Side-chain substitutions in an antibody against a CHCC-type zinc finger protein

The target is a zinc finger CHCC-type domain-containing protein, possibly just one domain of it. Its sequence is: MTQAIIELLAKDLNPQGGVFCPSPKADMKIWNTHPKVYLDVAHTGEAKCPYCGTVYRLKAGEVVRAGH

The binder is an antibody Fv with a heavy chain (HC) and a light chain (LC), and it starts as: VH: QVQLVQSGAEVKKPGSSVKVSCKASGYTFTDYYISWVRQAPGQGLEYLGIISPYLDYANYNEKFKGRVTITADKSTSTAYMELSSLRSEDTAVYYCAREGSEDDDDGYGMTVWGQGTMVTVSS VL: DVVMTQSPLSLPVTLGQPASISCRSSQSLDDYDGDSYLYWFQQRPGQSPRRLIYEATNRASGVPDRFSGSGSGTDFTLKISRVEAEDVGVYYCMQDLYQPTTFGQGTKLEIK

Modelled complex:
């Protein structure tokens, strides 16, 4: 099984610093289709989906803006 | 008909391990996720983790990480949950549940449940 | 972890009367499209849980139309328009938007 890796720009994150899986960027099949789940990316630069194992990674050099 | 049948009740001593099976039938086993949930006597429901049998990939509630192992055997359409270093607080009914699918069911959630397996941990 | 708080924890109801159960989450369960990832389960005495409502408002197949779900954000409600004897049991809300999946404490519905 090939594990998907999706690189993100800072603008792809929501204001809380995360994303949802499944993502429009991912090619979803019936076997990895699952309920939407929130993933915190900003704190460590990446997160892995608990359902399908897709890795969402902040591209090197991207800066997440702190604040309101 | 979709069905999850679990192994029978277990009585265990503290410090030992238990492995509960969950045999699926009536659907393609590798197309659906299996979750594990437990319920202590007179208490609410507590999530343990989930597995994709297709990906052979499990994820765990951090509370149990290091003690819980969830596996799947595609050849027998059976999921397993093993809990180690048992304590009296682990006395509960353990359920497996199949995650629904948007494409072939009426949405997500734990749509099909096993009958439950009572695990009693006593000294 | 997202804390799910149900109210009341015990709900005695007269047959044929309405019942209402509240569930509040410690974080919004909405995605940015406005869908709410809140579920309701029923557990009759001695049985496994049974899903009643998915995504806050959608009745599962085979669930009587006297059950309805409403709410969004952090506040959700399960209503039973006319309680029947078979409705006795414990009702749980659940969220799966944030890991780990968490449940409310349960609301025990009894006929008084």
């Amino acid at each position: 099984m090939t594990q998907a890796i999706i690189e993100l720009l800072a603008k792809d994150l929501n204001p809380q610093g995360g994303v949802f899986c499944p993502s429009p960027k991912a090619d979803m099949k019936i076997w990895n289709t699952h309920p939407k789940v929130y993933l915190d990316v900003a704190h460590t630069g990446e997160a892995k989906c608990p359902y399908c194992g897709t890795v969402y990674r902040l591209k090197a050099g991207e800066v997440v803006r702190a604040g309101h | 008909q979709v069905q999850l049948v679990q192994s029978g009740a277990e009585v265990k001593k503290p410090g030992s391990s238990v492995k509960v099976s969950c045999k699926a039938s009536g659907y393609t086993f590798t197309d659906y996720y299996i979750s594990w949930v437990r319920q202590a006597p007179g208490q609410g429901l507590e999530y343990l983790g989930i597995i994709s049998p297709y990906l052979d990939y499990a994820n765990y509630n951090e509370k149990f990480k290091g003690r819980v192992t969830i596996t799947a055997d595609k050849s027998t359409s059976t999921a397993y949950m093993e809990l180690s270093s048992l304590r009296s607080e682990d006395t509960a009914v353990y359920y497996c549940a199949r995650e629904g699918s948007e494409d072939d069911d009426d949405g997500y959630g734990m749509t099909v449940w096993g009958q439950g397996t009572m695990v009693t941990v006593s000294s | 972890d997202v804390v799910m708080t149900q109210s009341p924890l015990s709900l005695p109801v007269t047959l044929g009367q309405p019942a209402s159960i509240s569930c509040r989450s410690s974080q919004s369960l909405d995605d940015y499209d406005g869908d709410s990832y809140l579920y309701w389960f029923q557990q009759r005495p001695g049985q496994s849980p049974r899903r009643l409502i998915y995504e806050a408002t959608n009745r599962a197949s085979g669930v009587p139309d006297r059950f309805s779900g409403s709410g969004s954000g952090t506040d959700f409600t399960l209503k039973i328009s006319r309680v029947e004897a078979e409705d006795v049991g414990v009702y749980y809300c659940m969220q799966d938007l944030y890991q780990p999946t968490t449940f409310g404490q349960g609301t025990k519905l009894e006929i008084k």

The site on the target includes strand residues Phe20, Val37 and Tyr38, a loop from Ile30 to Lys36, and another from Pro50 to Cys52. Binder residues always carry HC or LC, and unmarked residues are the target's. Numbering runs sequentially along each chain, not by an antibody scheme. Every structure and outcome here is a computed prediction rather than a measurement.

The first trial combines LC Tyr98Phe and LC Gln99Tyr in CDR-L3, where the original residues rest against Tyr38 and Pro50, respectively. The mutant is predicted to be affinity-enhancing and becomes the running best. Both new rings keep those partners, although HC Tyr57 loses its contact with Pro50 and its hydrogen bond to the Cys49 backbone, and LC Asp33 loses its salt bridge to Lys36. An aromatic face suits proline, which may explain the gain, but neither substitution is tested alone.

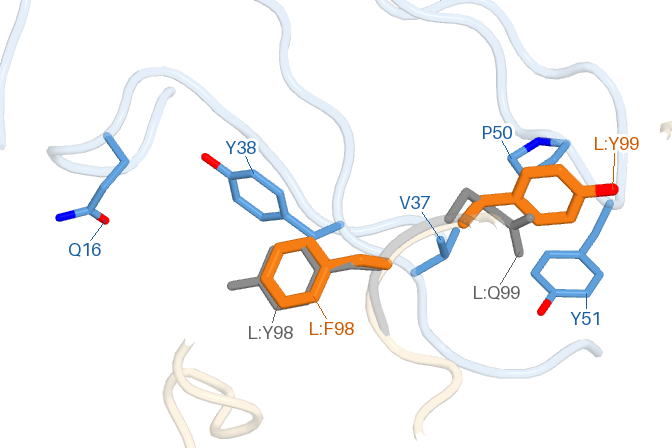
LC Gln99Tyr and LC Tyr98Phe beside Tyr38, Pro50 and Tyr51, with old side chains gray, new ones orange and target residues blue. Throughout, dashed lines are the polar contacts of just the one model drawn; the discussion ignores those that don't recur across predictions.

The second trial makes HC Tyr54Phe in CDR-H2, where the tyrosine touches Trp31. Swapped into the running best, the change impairs predicted binding and is dropped. The phenylalanine finds no lasting contact and HC Leu55 leaves Trp31, though HC Tyr33 gains contacts. The hydroxyl may help position this loop.

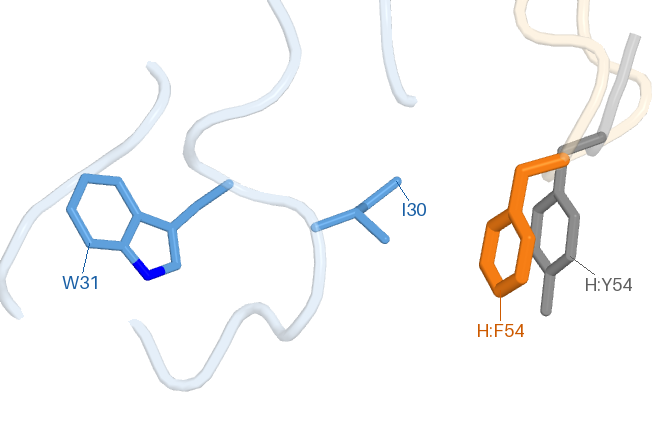
HC Tyr54Phe beside Ile30 and Trp31.

The third trial pairs HC Asn59Ile, at a CDR-H2 contact with Pro50, and LC Tyr32Asn, at a CDR-L1 contact with Asn14 and Phe20. Modelled with the target, the variant is seemingly a much weaker binder and is set aside. It cannot be placed reliably, so its contacts are unknown. Losing the ring against Phe20 is one possible cause.

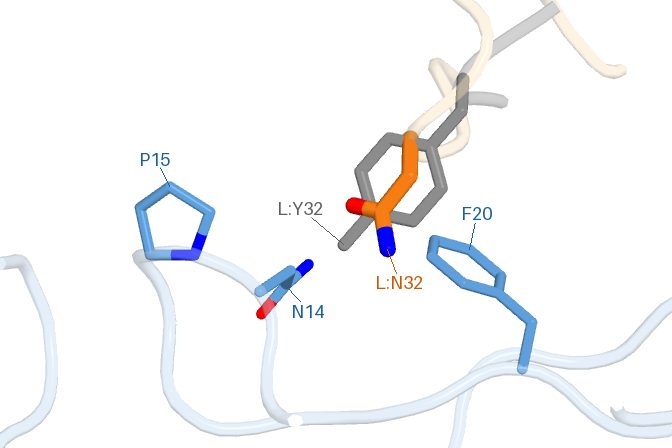
LC Tyr32Asn near Asn14, Pro15 and Phe20.

The fourth trial tries HC Tyr54Trp, beside Trp31, with HC Tyr108Met in CDR-H3, where the tyrosine lies along Thr33, His34 and Pro35. The pair is expected to make the binder less potent than the running best and is not kept. The tryptophan has no stable partner, while the methionine retains His34 and Pro35 but not Thr33. Gains elsewhere apparently cannot make up for the fit of the tyrosines.

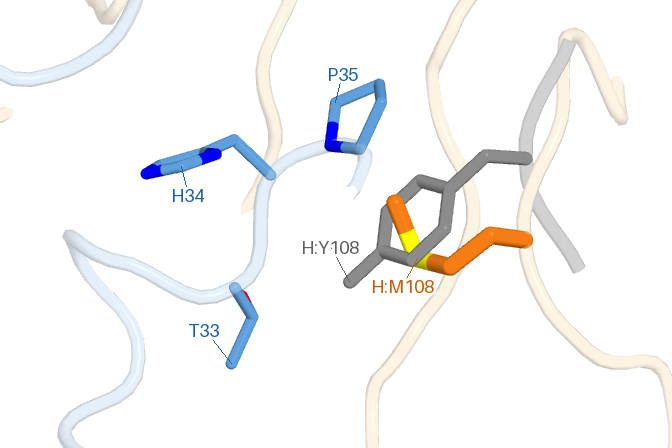
HC Tyr108Met alongside Thr33, His34 and Pro35.

The fifth trial makes HC Tyr33Ser in CDR-H1 and LC Tyr37Leu in CDR-L1. The former tyrosine meets His34 and Tyr51, the latter Lys36. The computed classification is affinity-reducing, and the running best stands. No dependable arrangement of the complex emerges. Serine may be too small to span the two target loops, though its effect is not isolated.

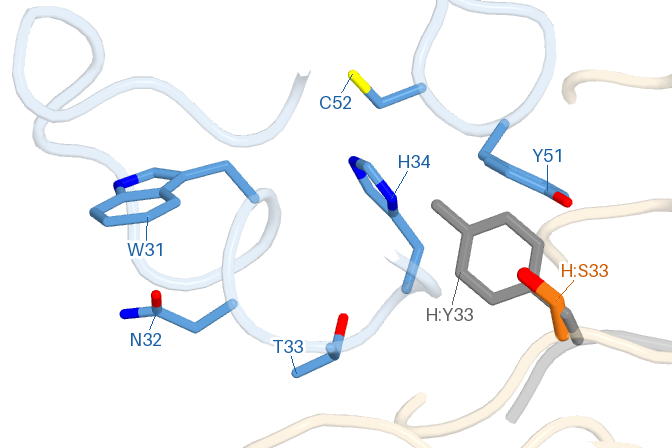
HC Tyr33Ser among Trp31, His34 and Tyr51.

The sixth trial puts LC Asp96Trp and LC Thr101Val into CDR-L3. The aspartate only grazes Pro35, Lys36, Val37 and Tyr51, and the threonine just reaches Tyr51. Introduced into the running best, the changes weaken modelled binding and are discarded. The tryptophan presses against Pro35 and Tyr51, the valine stays peripheral, and LC Tyr99 gains Tyr51. These added contacts do not explain the decline.

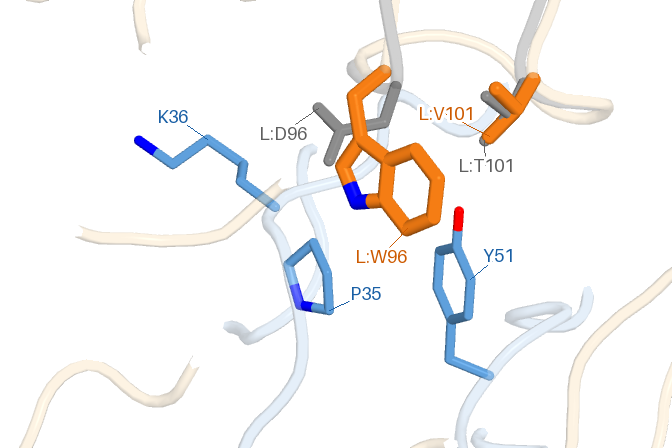
LC Asp96Trp and LC Thr101Val near Pro35, Lys36 and Tyr51.

The seventh trial combines HC Tyr108Ala and LC Tyr99Asp, replacing the rings against Thr33 to Pro35 and against Pro50, respectively. The modelled variant appears to bind far more weakly and is rejected. Its position on the target is uncertain, but a methyl group and a carboxylate are probably poor substitutes for rings covering prolines.

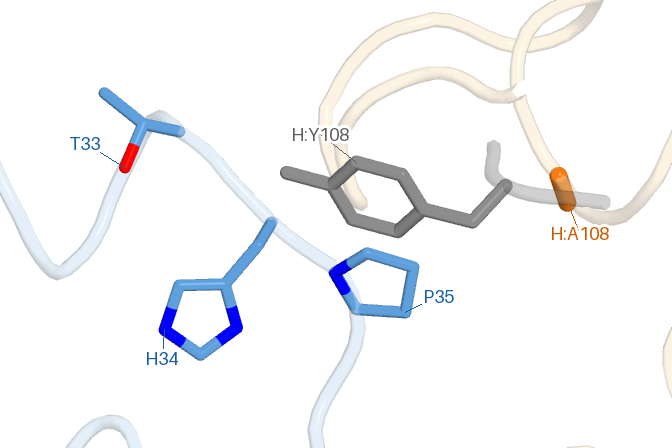
HC Tyr108Ala beside Thr33, His34 and Pro35.

The eighth trial alters neighbours with HC Tyr54Leu and HC Leu55Tyr. The old tyrosine touches Trp31, and the old leucine Met1, Trp31 and Cys52. The exchange is predicted to leave the binder much less potent, so it is not adopted. There is no trustworthy structure to inspect, but each position may need its own shape.

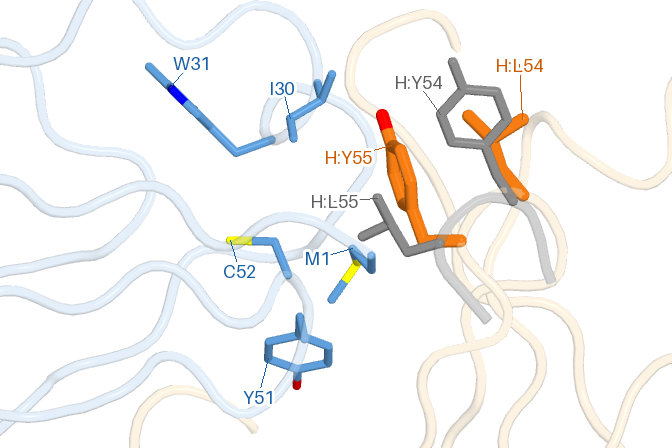
HC Tyr54Leu and HC Leu55Tyr near Met1, Trp31 and Cys52.

The ninth trial makes LC Leu97Ile in CDR-L3. The leucine contacts Phe20, Lys36 and Val37, and its backbone hydrogen-bonds to that of Tyr38. This mutant is computed to be affinity-enhancing and becomes the running best. Isoleucine preserves all those interactions, and LC Tyr99 now also reaches Tyr51. Branching nearer the backbone may steady the loop while keeping it hydrophobic.

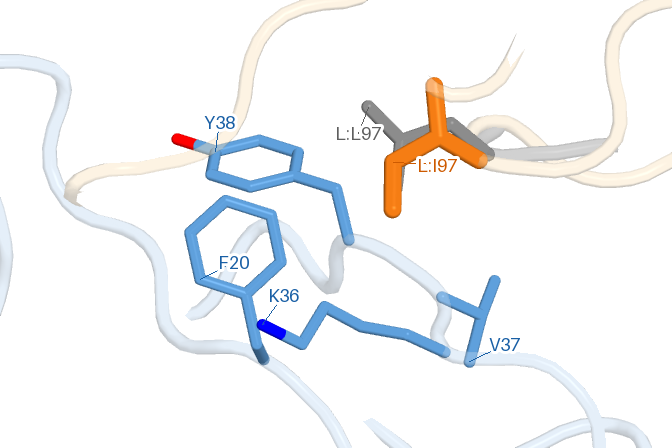
LC Leu97Ile with Phe20, Lys36, Val37 and Tyr38.

The tenth trial pairs LC Tyr37Leu with LC Thr101Pro. The tyrosine lies against Lys36 and hydrogen-bonds to it, while the threonine skims Tyr51. Swapped into the running best, the pair boosts predicted binding, and both are carried forward. Leucine meets Lys36 without the hydrogen bond, and proline remains marginal. LC Tyr32 gains Lys36, while LC Ile97 releases Lys36 and Val37. Proline might stiffen CDR-L3, but the credit cannot be divided. That leucine is tolerated here casts suspicion on HC Tyr33Ser in the fifth trial.

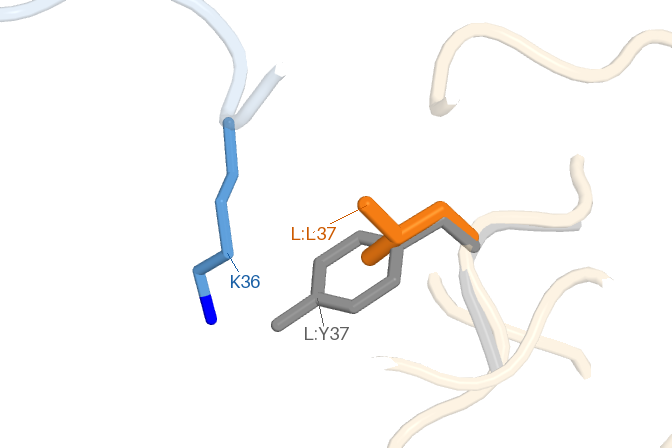
LC Tyr37Leu next to Lys36.

The eleventh trial tests HC Asn59Leu with LC Tyr32Phe. The asparagine now both touches Pro50 and hydrogen-bonds to its backbone, and the tyrosine meets Phe20, Pro24 and Lys36. In the modelled complex the variant seems a far weaker binder, and it is dropped. Its contacts cannot be assigned with confidence. Leucine, like isoleucine earlier, cannot donate a side-chain hydrogen bond, but both trials also remove the LC Tyr32 hydroxyl, so either loss could matter.

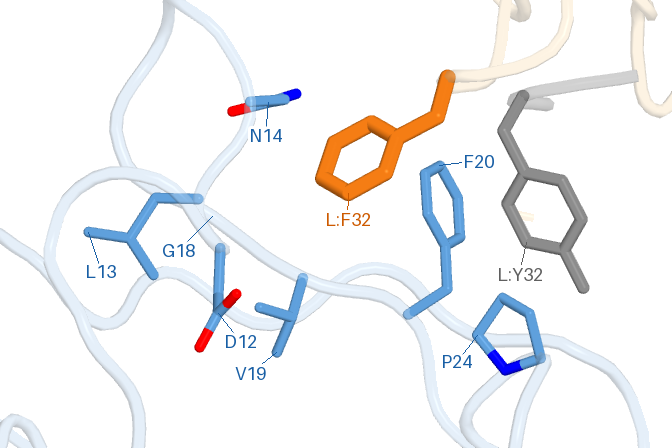
LC Tyr32Phe near Asn14, Phe20 and Pro24.

The twelfth trial makes HC Tyr33Thr and LC Tyr32Pro. The HC tyrosine sits against His34 and Tyr51 and hydrogen-bonds to the Trp31 and Tyr51 backbones, while the LC tyrosine covers Phe20, Pro24 and Lys36. The substitutions are expected to cut binding potency sharply, and neither is kept. Threonine retains only His34 and proline only Phe20, and HC Tyr108 lets go of His34. Despite contacts regained by HC Tyr57 and LC Asp33, the short side chains probably leave too much uncovered.

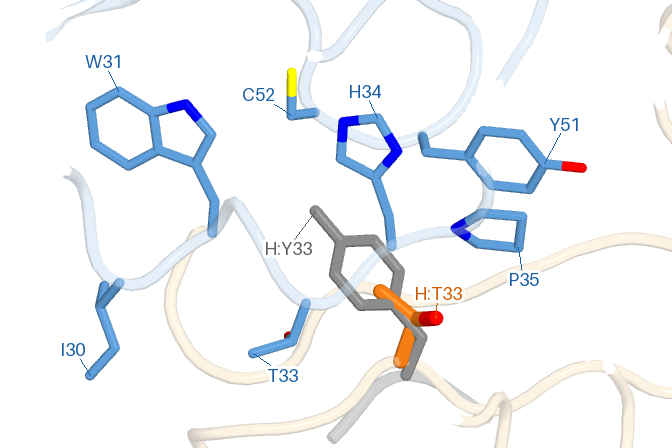
HC Tyr33Thr among Trp31, His34 and Tyr51.

The thirteenth trial is LC Asp96Tyr, replacing the aspartate that brushes Pro35 to Val37 and Tyr51. Its predicted classification is affinity-reducing, so the aspartate stays. The tyrosine settles against Pro35 and HC Leu55 gains Met1, which leaves the loss unexplained. Together with the earlier tryptophan, this suggests that large rings fit poorly here or that the charge is useful.

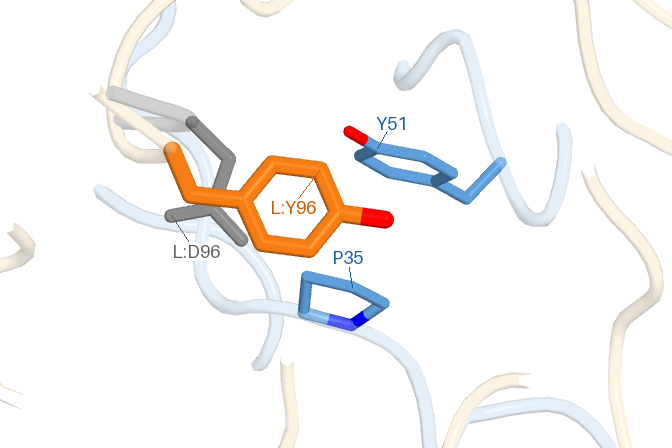
LC Asp96Tyr beside Pro35 and Tyr51.

The fourteenth trial makes LC Tyr99Ala, where the ring rests on Pro50 and Tyr51. Placed in the running best, the change severely impairs computed binding and is discarded. Alanine scarcely reaches Val37 and Pro50, and HC Asn59 loses its hydrogen bond to Pro50. This lone substitution suggests that the ring both covers the target loop and supports a neighbouring interaction.

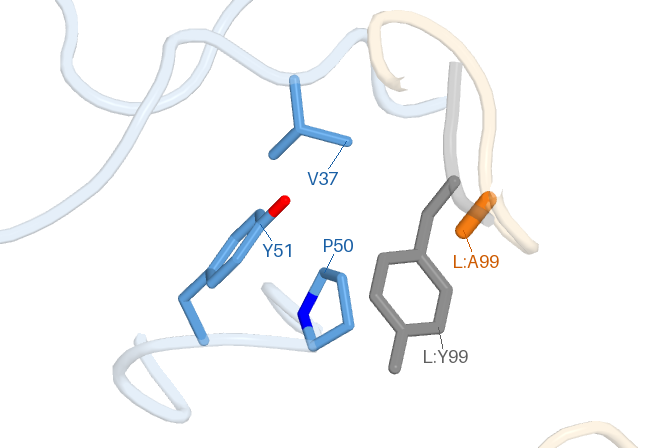
LC Tyr99Ala with Val37, Pro50 and Tyr51.

The fifteenth trial tests HC Leu55Tyr alone, at a contact with Trp31 and Cys52. Modelled in complex, the variant looks a much weaker binder and is not retained. The tyrosine keeps Cys52 but trades Trp31 for Ile30, and HC Tyr33 and HC Tyr108 lose their hydrogen bonds to the Trp31 and His34 backbones. Its bulk may displace that target loop, which would also fit the eighth trial.

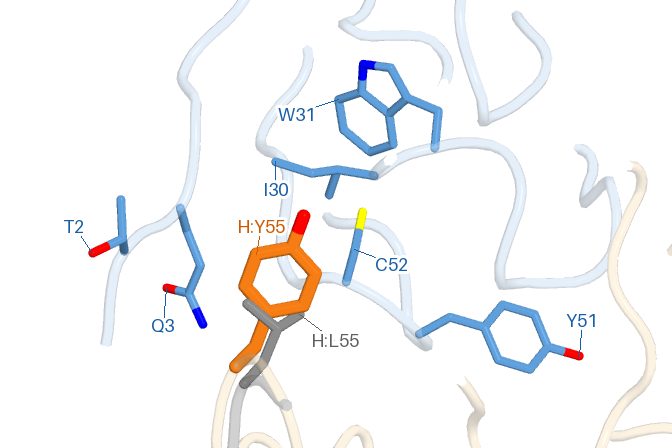
HC Leu55Tyr near Ile30, Trp31 and Cys52.

The overall best design carries LC Tyr37Leu, LC Leu97Ile, LC Tyr98Phe, LC Gln99Tyr and LC Thr101Pro, with HC unchanged. It is predicted to bind far better than the start, through a confidently modelled interface. Its sequence is: VH: QVQLVQSGAEVKKPGSSVKVSCKASGYTFTDYYISWVRQAPGQGLEYLGIISPYLDYANYNEKFKGRVTITADKSTSTAYMELSSLRSEDTAVYYCAREGSEDDDDGYGMTVWGQGTMVTVSS VL: DVVMTQSPLSLPVTLGQPASISCRSSQSLDDYDGDSLLYWFQQRPGQSPRRLIYEATNRASGVPDRFSGSGSGTDFTLKISRVEAEDVGVYYCMQDIFYPPTFGQGTKLEIK

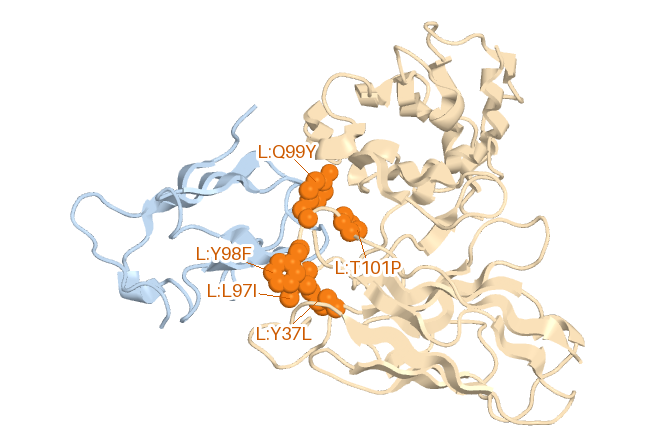
The whole final complex, with the target pale blue, the binder pale orange and side chains that differ from the start as orange spheres.

Against this target, the predictions favor aromatic rings over the proline-bearing loops. The clearest case is tyrosine at LC 99, on Pro50 and Tyr51. Paired substitutions also support HC Tyr33 and HC Tyr108 around His34, HC Asn59 as a hydrogen-bond donor to Pro50, and LC Tyr32 on Phe20. Near Trp31, the preference is for tyrosine at HC 54 and the smaller, aliphatic leucine at HC 55. Along the strands it is for isoleucine at LC 97, with its backbone bonded to Tyr38, while the untested LC Asp31 supplies a salt bridge to Lys36. LC Leu37, LC Phe98 and LC Pro101 are favored only as members of pairs. The predictions argue against shrinking the tyrosines that the best design retains, and against large rings at HC 55 or LC 96, even where they add contacts.